Changes to a nanobody against a Chromatiaceae cupin protein

The target was the Cupin type-2 domain-containing protein from Chromatiaceae.

Target sequence: MARYAAQADQLVAGRKSMGGCILSPLAGEAGIGALVYPDFPFHTYSISNATWYQFMQIEHWHSERDGLLCEAAMRRKLEHRGYAVSRYDYAPGTFFPEHDHAVDKIDGLLSGRLRITMSGQEAVLEPGDMILVPKHVTHTTEVVGEETAVSLDAVRIR

Starting nanobody, numbered sequentially along its chain: QVQLVESGGGLVQAGGSLRLSCAVSGRTSSINFAGWFRQAPGKEREFVATIRWSGGPTLYADSVKGRFTISRDTAKNMVFLQMNSLKIEDTALYYCAVHVDNGPFNPYKPDDYDYWGQGTQVTVSS

Predicted structure:
Amino acid sequence: MARYAAQADQLVAGRKSMGGCILSPLAGEAGIGALVYPDFPFHTYSISNATWYQFMQIEHWHSERDGLLCEAAMRRKLEHRGYAVSRYDYAPGTFFPEHDHAVDKIDGLLSGRLRITMSGQEAVLEPGDMILVPKHVTHTTEVVGEETAVSLDAVRIR
Amino acid sequence: QVQLVESGGGLVQAGGSLRLSCAVSGRTSSINFAGWFRQAPGKEREFVATIRWSGGPTLYADSVKGRFTISRDTAKNMVFLQMNSLKIEDTALYYCAVHVDNGPFNPYKPDDYDYWGQGTQVTVSS
Repeated sequence: MARYAAQADQLVAGRKSMGGCILSPLAGEAGIGALVYPDFPFHTYSISNATWYQFMQIEHWHSERDGLLCEAAMRRKLEHRGYAVSRYDYAPGTFFPEHDHAVDKIDGLLSGRLRITMSGQEAVLEPGDMILVPKHVTHTTEVVGEETAVSLDAVRIR
Repeated sequence: QVQLVESGGGLVQAGGSLRLSCAVSGRTSSINFAGWFRQAPGKEREFVATIRWSGGPTLYADSVKGRFTISRDTAKNMVFLQMNSLKIEDTALYYCAVHVDNGPFNPYKPDDYDYWGQGTQVTVSS
């Protein structure tokens, strides 16, 4: 048993040595842009029992456009959009119950999987996904699967 | 290196309130989470509350929800725990802790926190 741990370490080291980037394309085999939620305004016309349509705005990483997915590249993209970026590494099973923020945020995922729930809608982010979390919108976040979720927390500064 | 010093503990009657403070010094620009844990005699250290340093979320143990409020002042590098409606079972040594390293982190787990204070005693009498 102990003799085989060295090969697992080499695989992890390969991920961490990719030009200062920490993400392995192994999770990115999902060249699946299929989980795109449509952009709809949250709006209900003039009725006494208001019904809100809530949708999630999720952007996918495309290596031809964006370069190799890594922390430096995603951070640079988010900073160019006027966000201040912090990195967080969350262990499997970590759960943040309902909360909101006073500023617009983007959650960008570098590895692992995050389940995000907003107003009864749910999405599972894959590596390379960035989700807009508008200010004052109540949401939950959960690390799913068995991998650490490495995320960039981008807070609007302008 | 990060140092933490708790204060504000003491003896208080059930139903009363206390406010704990934790002064964080050293390389504080790397704080990710700051939280409070407690340990009663003969028991394991248990999670009380934690806060993400860059802004929300806050997390609470079920036993303290609605009674305790965690906050922080990033300009002064302070962490606070406002404890209201105190109960006898809240009697414990209260520790401040921070997470500063990269790597797998679960905010509920004491073992995932990197630096700890010495603790401040809270004793709730009937």

Every structure and binding outcome here was computed, and none was measured.

1. P57W was annotated as strongly affinity-reducing in the prediction. In the starting design, the first incumbent, P57 of CDR2 rested against target F96 and H99. With tryptophan there, the binder could not be placed reliably. Added bulk or the loss of proline's backbone constraint may have been responsible.

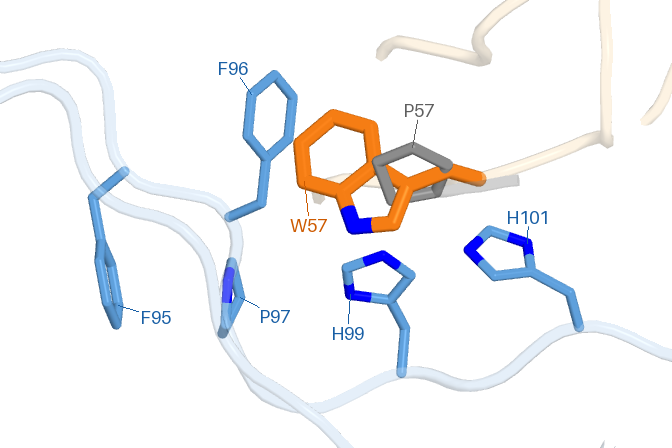
P57W laid onto the incumbent's pose, with the old side chain gray, the new one orange and target residues, including F96 and H99, blue. Here and below, any dashes link polar atoms that lie close in one sampled model; some don't hold up in repeat predictions, and the text doesn't count them.

2. Under R52K+G55L+L59F, the predicted interface became much weaker than the incumbent's. In CDR2, R52 had packed against target Y88, hydrogen-bonded to Y90 and formed a salt bridge with D153. Binder G55 had grazed target H101, and binder L59 had lain against target F96 and P97. No dependable complex emerged, and no single change could be blamed.

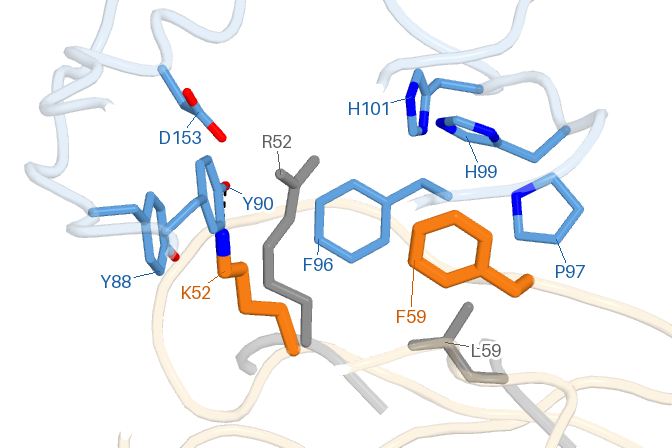
R52K and L59F with target Y88, Y90, F96, P97 and D153.

3. With F105Y applied, predicted binding was greatly reduced. Binder F105, in CDR3, had made backbone-to-backbone hydrogen bonds with target D89 and A91. Tyrosine offers the same backbone groups and adds only a ring hydroxyl, so those contacts did not explain why the variant lacked a convincing pose.

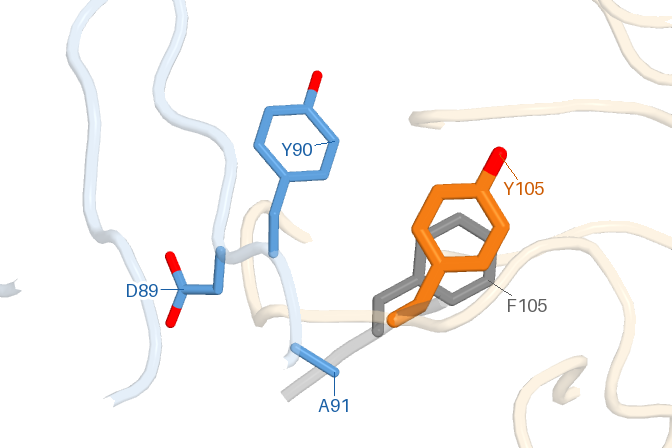
F105Y laid onto the incumbent's pose, beside target D89, Y90 and A91.

4. Predicted affinity after R52W+G103K+F105D stood far below that of the incumbent. Tryptophan could not replace the salt bridge from binder R52 to target D153. In CDR3, charges replaced both G103, which had brushed target D89, and the backbone-paired F105. Any of these might have contributed, but the new contacts were too uncertain to tell.

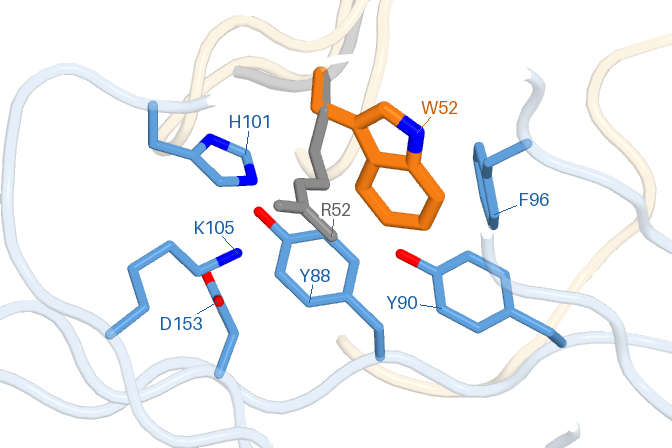
R52W among target Y88, Y90, K105 and D153.

5. The model output for N106Y was severely impaired binding. Binder N106, in CDR3, had only skimmed target A91 and T94, and the variant had no reliable placement. Perhaps the ring did not fit, or the asparagine had helped to shape the loop.

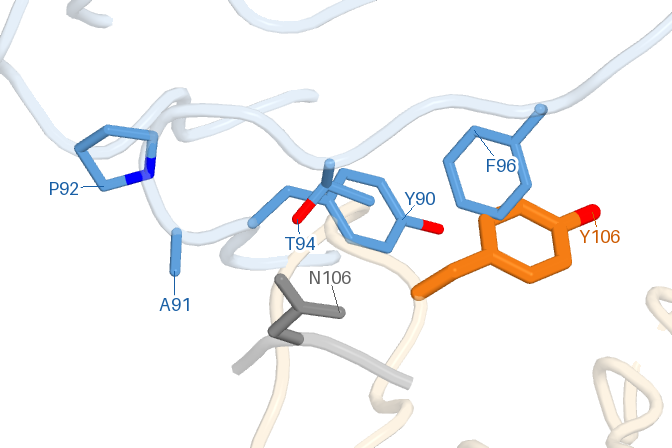
N106Y superimposed on the incumbent's pose, near target A91, P92 and T94.

6. With P57K in place, computed binding was far weaker than for the incumbent. A flexible, charged chain replaced the compact ring that had met target F96 and H99, and no trustworthy pose remained. Since tryptophan had fared similarly, losing proline seemed a plausible common cause.

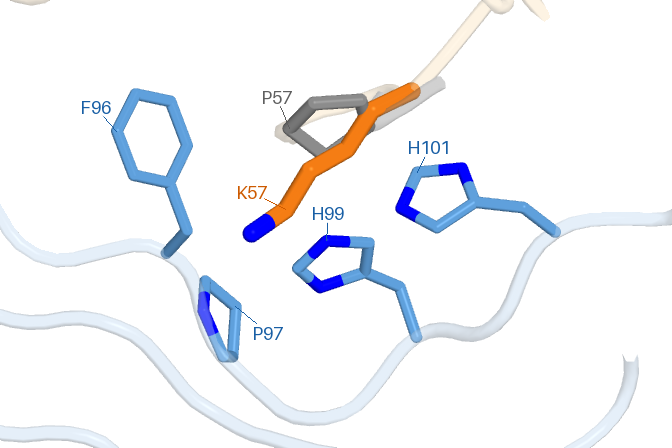
P57K laid onto the incumbent's pose, beside target F96, P97, H99 and H101.

7. The computed annotation for F33Q was strongly affinity-reducing. Binder F33, in CDR1, had nestled among target Y88, Y90 and F96. The glutamine variant could not be positioned with confidence, probably because a polar amide was a poor substitute for a ring in this aromatic cluster.

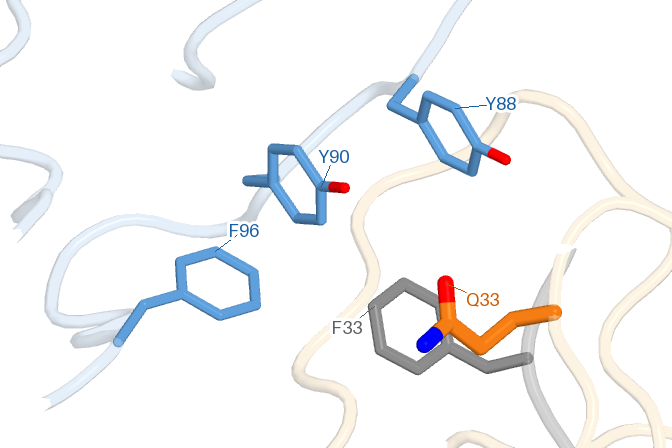
F33Q with target Y88, Y90 and F96.

8. Under P57S, the modelled interface became much weaker. The packing against target F96 and H99 again gave way to an uncertain complex. Serine is small, so crowding alone could not explain the results at binder position 57. A need for proline's shape or rigidity fitted tryptophan, lysine and serine alike.

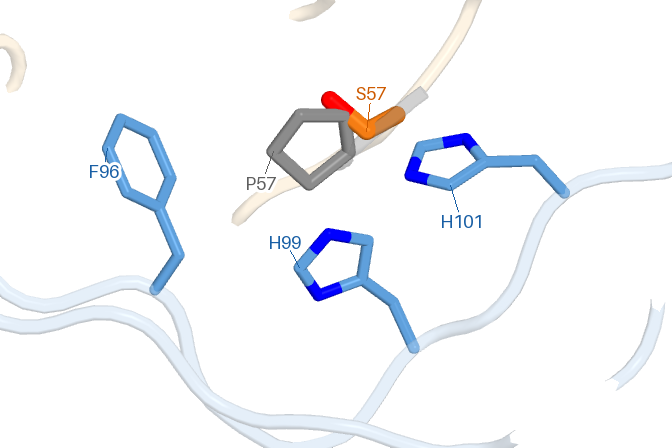
P57S overlaid on the incumbent's pose, near target F96, H99 and H101.

9. With R52L applied, binding was predicted to be sharply reduced. Leucine could supply neither the hydrogen bond to target Y90 nor the salt bridge to target D153, and no credible pose was found. Binder R52 had sat near the like charge of target K105, but its polar contacts apparently outweighed that repulsion.

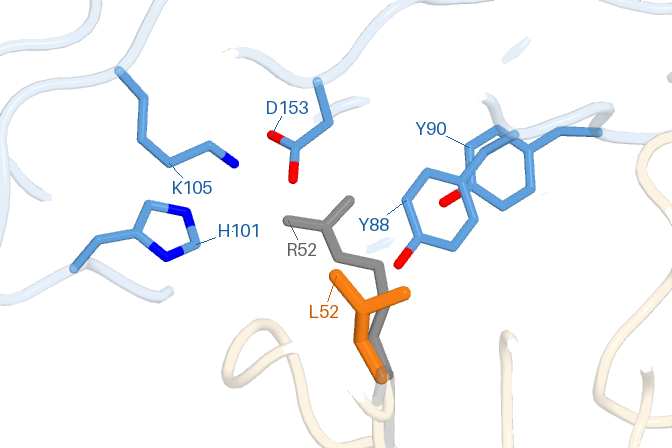
R52L laid onto the incumbent's pose, among target Y88, Y90, K105 and D153.

10. Predicted affinity after R27L+G55L+L59F stood far above that of the incumbent, and all three changes were carried forward. Where glycine had hardly reached target H101, binder L55 packed against target V103 and V155. Binder F59 kept the contacts with target F96 and P97 and added H99. Position 27, in CDR1, had no persistent target contact before or after. Elsewhere, binder N106 settled against target T94 as binder P107 left it, while binder S54 lost its hydrogen bond to target D153 and binder P57 its packing with target F96. Broader hydrophobic contact may have helped, although this design did not separate the changes.

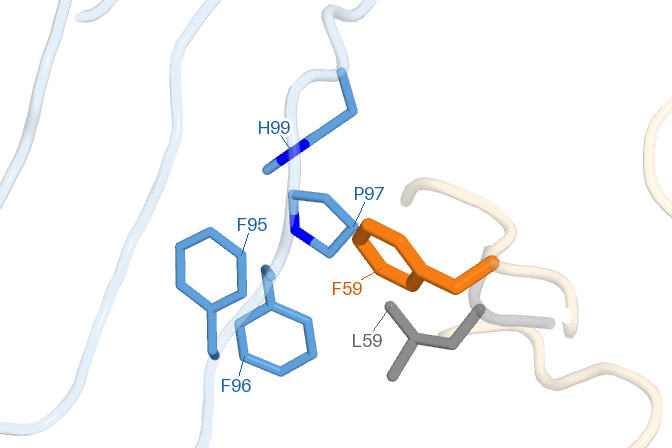
L59F beside target F95, F96, P97 and H99.

11. The model output for R52Y+F59W+F105R was heavily impaired binding relative to the new incumbent. The changes removed the charge paired with target D153, enlarged the ring against target F96, P97 and H99, and put a charge in CDR3 beside target D89 and A91. No reliable structure resulted, and their separate costs remained unknown.

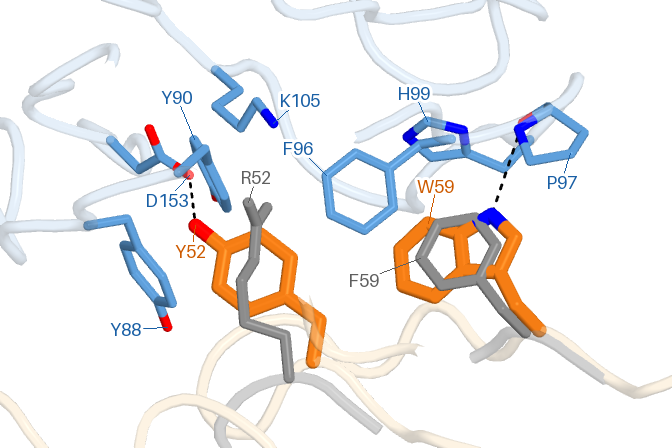
F59W and R52Y with target Y88, Y90, F96, H99 and D153.

12. With R52K in place, predicted binding was stronger than for the incumbent, and the change was kept. Lysine preserved arginine's contacts with target Y88, Y90 and D153, still close to target K105. Binder S54 gained packing and a backbone hydrogen bond with target Y88 and recovered its bond to target D153, so the slimmer cation may have let the loop settle better. This sequence differed from design 2 only by R27L, yet fared far better. That change therefore mattered in this background, for reasons the contacts did not reveal.

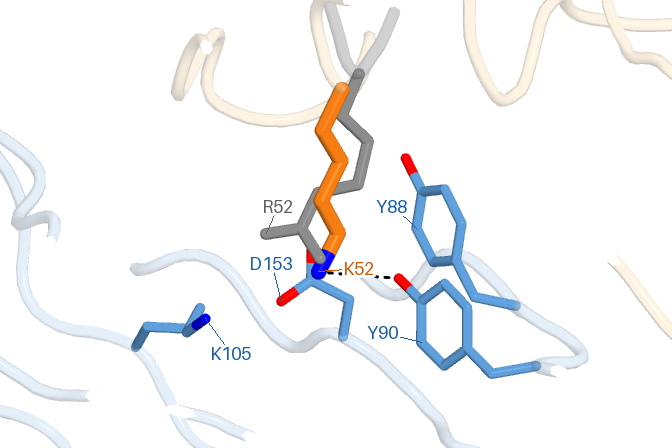
R52K among target Y88, Y90, K105 and D153.

13. P104A was annotated as roughly affinity-neutral in the prediction, and the incumbent stayed. Alanine in CDR3 lay against target A91 and T148 as proline had, although binder G103 lost a backbone hydrogen bond to target D89. A small nonpolar side chain seemed sufficient here.

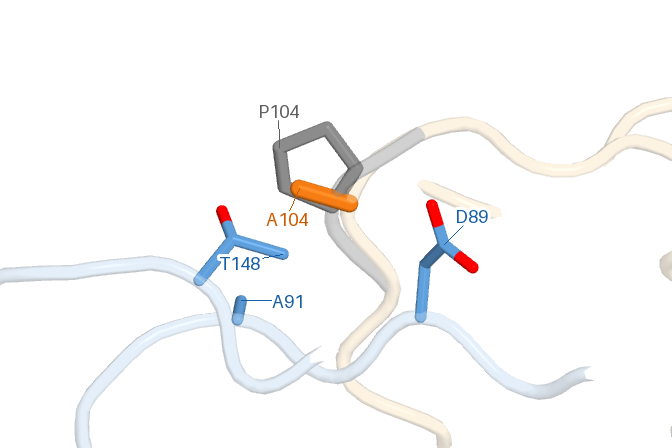
P104A with target D89, A91 and T148.

14. Under L55R+F105W+P107L, the computed interface became far weaker. Binder L55 had touched target H101, K105 and V155, so arginine may have brought like charges together. The CDR3 changes enlarged F105, whose backbone had bonded to target D89, A91 and T94, and removed the proline resting on target T94 and F96. The resulting pose was uncertain, and the cause could not be narrowed down.

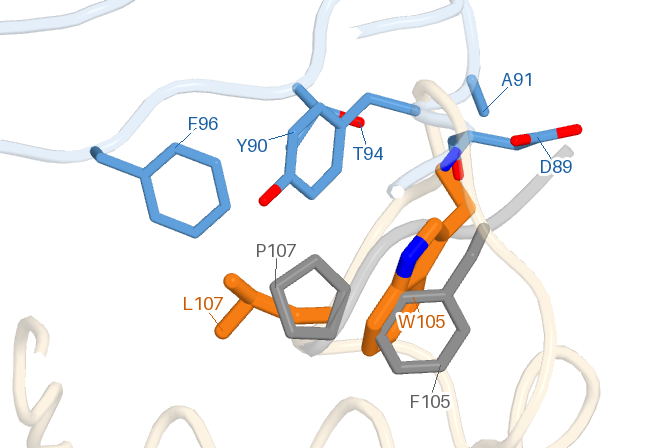
F105W and P107L laid onto the incumbent's pose, near target D89, A91, T94 and F96.

15. With F59Y applied, expected binding was greatly reduced. Tyrosine still met target F96 and H99 but no longer P97. Binder N32 and S54 both lost their packing against target Y88, and S54 its hydrogen bond to target D153. The added hydroxyl may have shifted the binder on a patch better suited to a nonpolar ring.

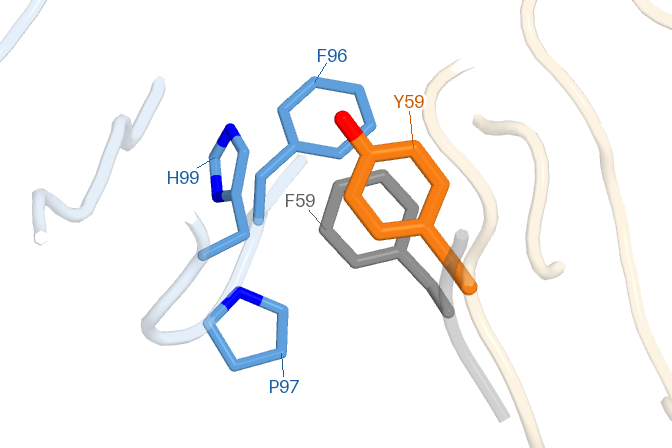
F59Y beside target F96, P97 and H99.

16. Modelled affinity after N32E stood above that of the incumbent, and this design took its place. Glutamate in CDR1 packed against target Y88 as asparagine had, while binder S54 lost its packing and hydrogen bonds with that residue. Attraction to nearby target R87 was conceivable, but no salt bridge appeared, and the contacts left the gain unexplained.

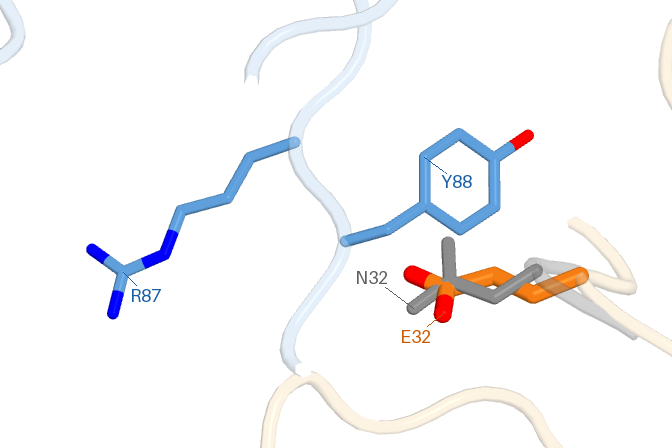
N32E with target R87 and Y88.

17. The model output for S54D+P57K+Y108T was severely impaired binding, and the changes were dropped. Binder position 54, previously in faint contact with target Y88 and V155, now held a negative charge near target D153. Binder K57 kept target H99 and added packing with H101, plus a salt bridge to D100 and a hydrogen bond to its backbone. In CDR3, T108 lost tyrosine's hydrogen bond to the target F95 backbone. Binder K52 also lost its bond to target Y90, and binder L55 its packing with target H101 and V103. Repulsion and lost contacts plausibly outweighed the additions.

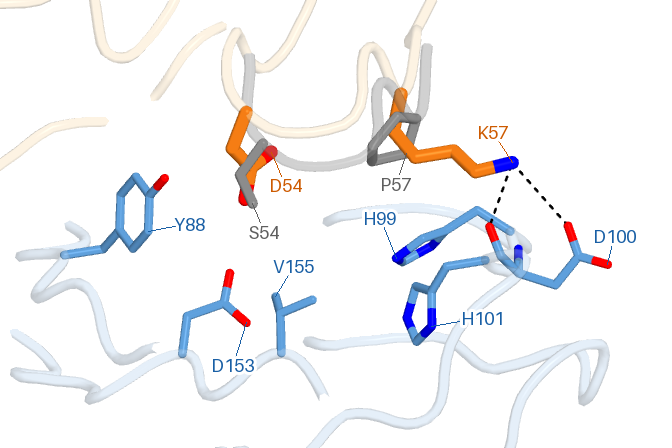
P57K and S54D with target Y88, H99, D100, H101 and D153.

The best overall was design 16, carrying R27L+N32E+R52K+G55L+L59F. It was predicted to bind far better than the start, with a confidently modelled interface.

Final sequence: QVQLVESGGGLVQAGGSLRLSCAVSGLTSSIEFAGWFRQAPGKEREFVATIKWSLGPTFYADSVKGRFTISRDTAKNMVFLQMNSLKIEDTALYYCAVHVDNGPFNPYKPDDYDYWGQGTQVTVSS

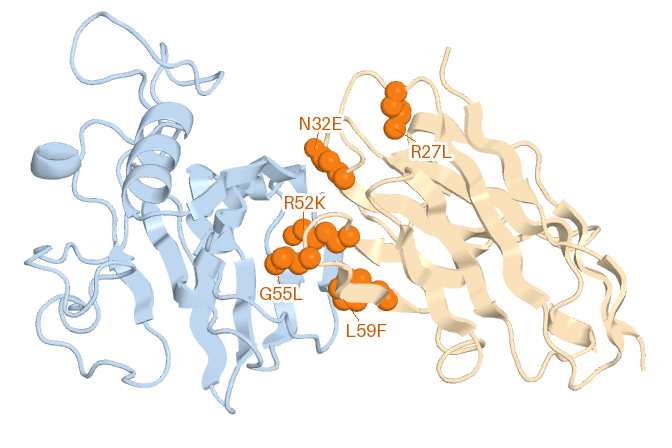
The whole final complex, with the target pale blue, the binder pale orange and the side chains that differ from the start as orange spheres.

The predictions favored a binder that covered the target's aromatic surface with well-fitting nonpolar side chains. Binder F33 met target Y88, Y90 and F96, binder P57 met target H99, and binder F59 spanned target F96, P97 and H99. Binder L55 extended the packing to target V103 and V155, although it and F59 were never introduced singly. Binder position 52 called for a cation that could reach target Y90 and D153, with lysine preferred in the improved background. Glutamate at 32 and leucine at 27 were also favored, without a clear structural reason.

In CDR3, the predictions favored keeping F105, backbone-paired with target D89 and A91, and N106 against target T94, while position 104 tolerated alanine. Binder P107 and Y108 also made contacts but were changed only alongside other residues. The predictions argued against replacing binder P57, removing the charge at 52, putting glutamine at 33, or putting tyrosine at 59, 105 or 106. More tentatively, they argued against an acid at 54 near target D153 or a cation at 55 near target K105.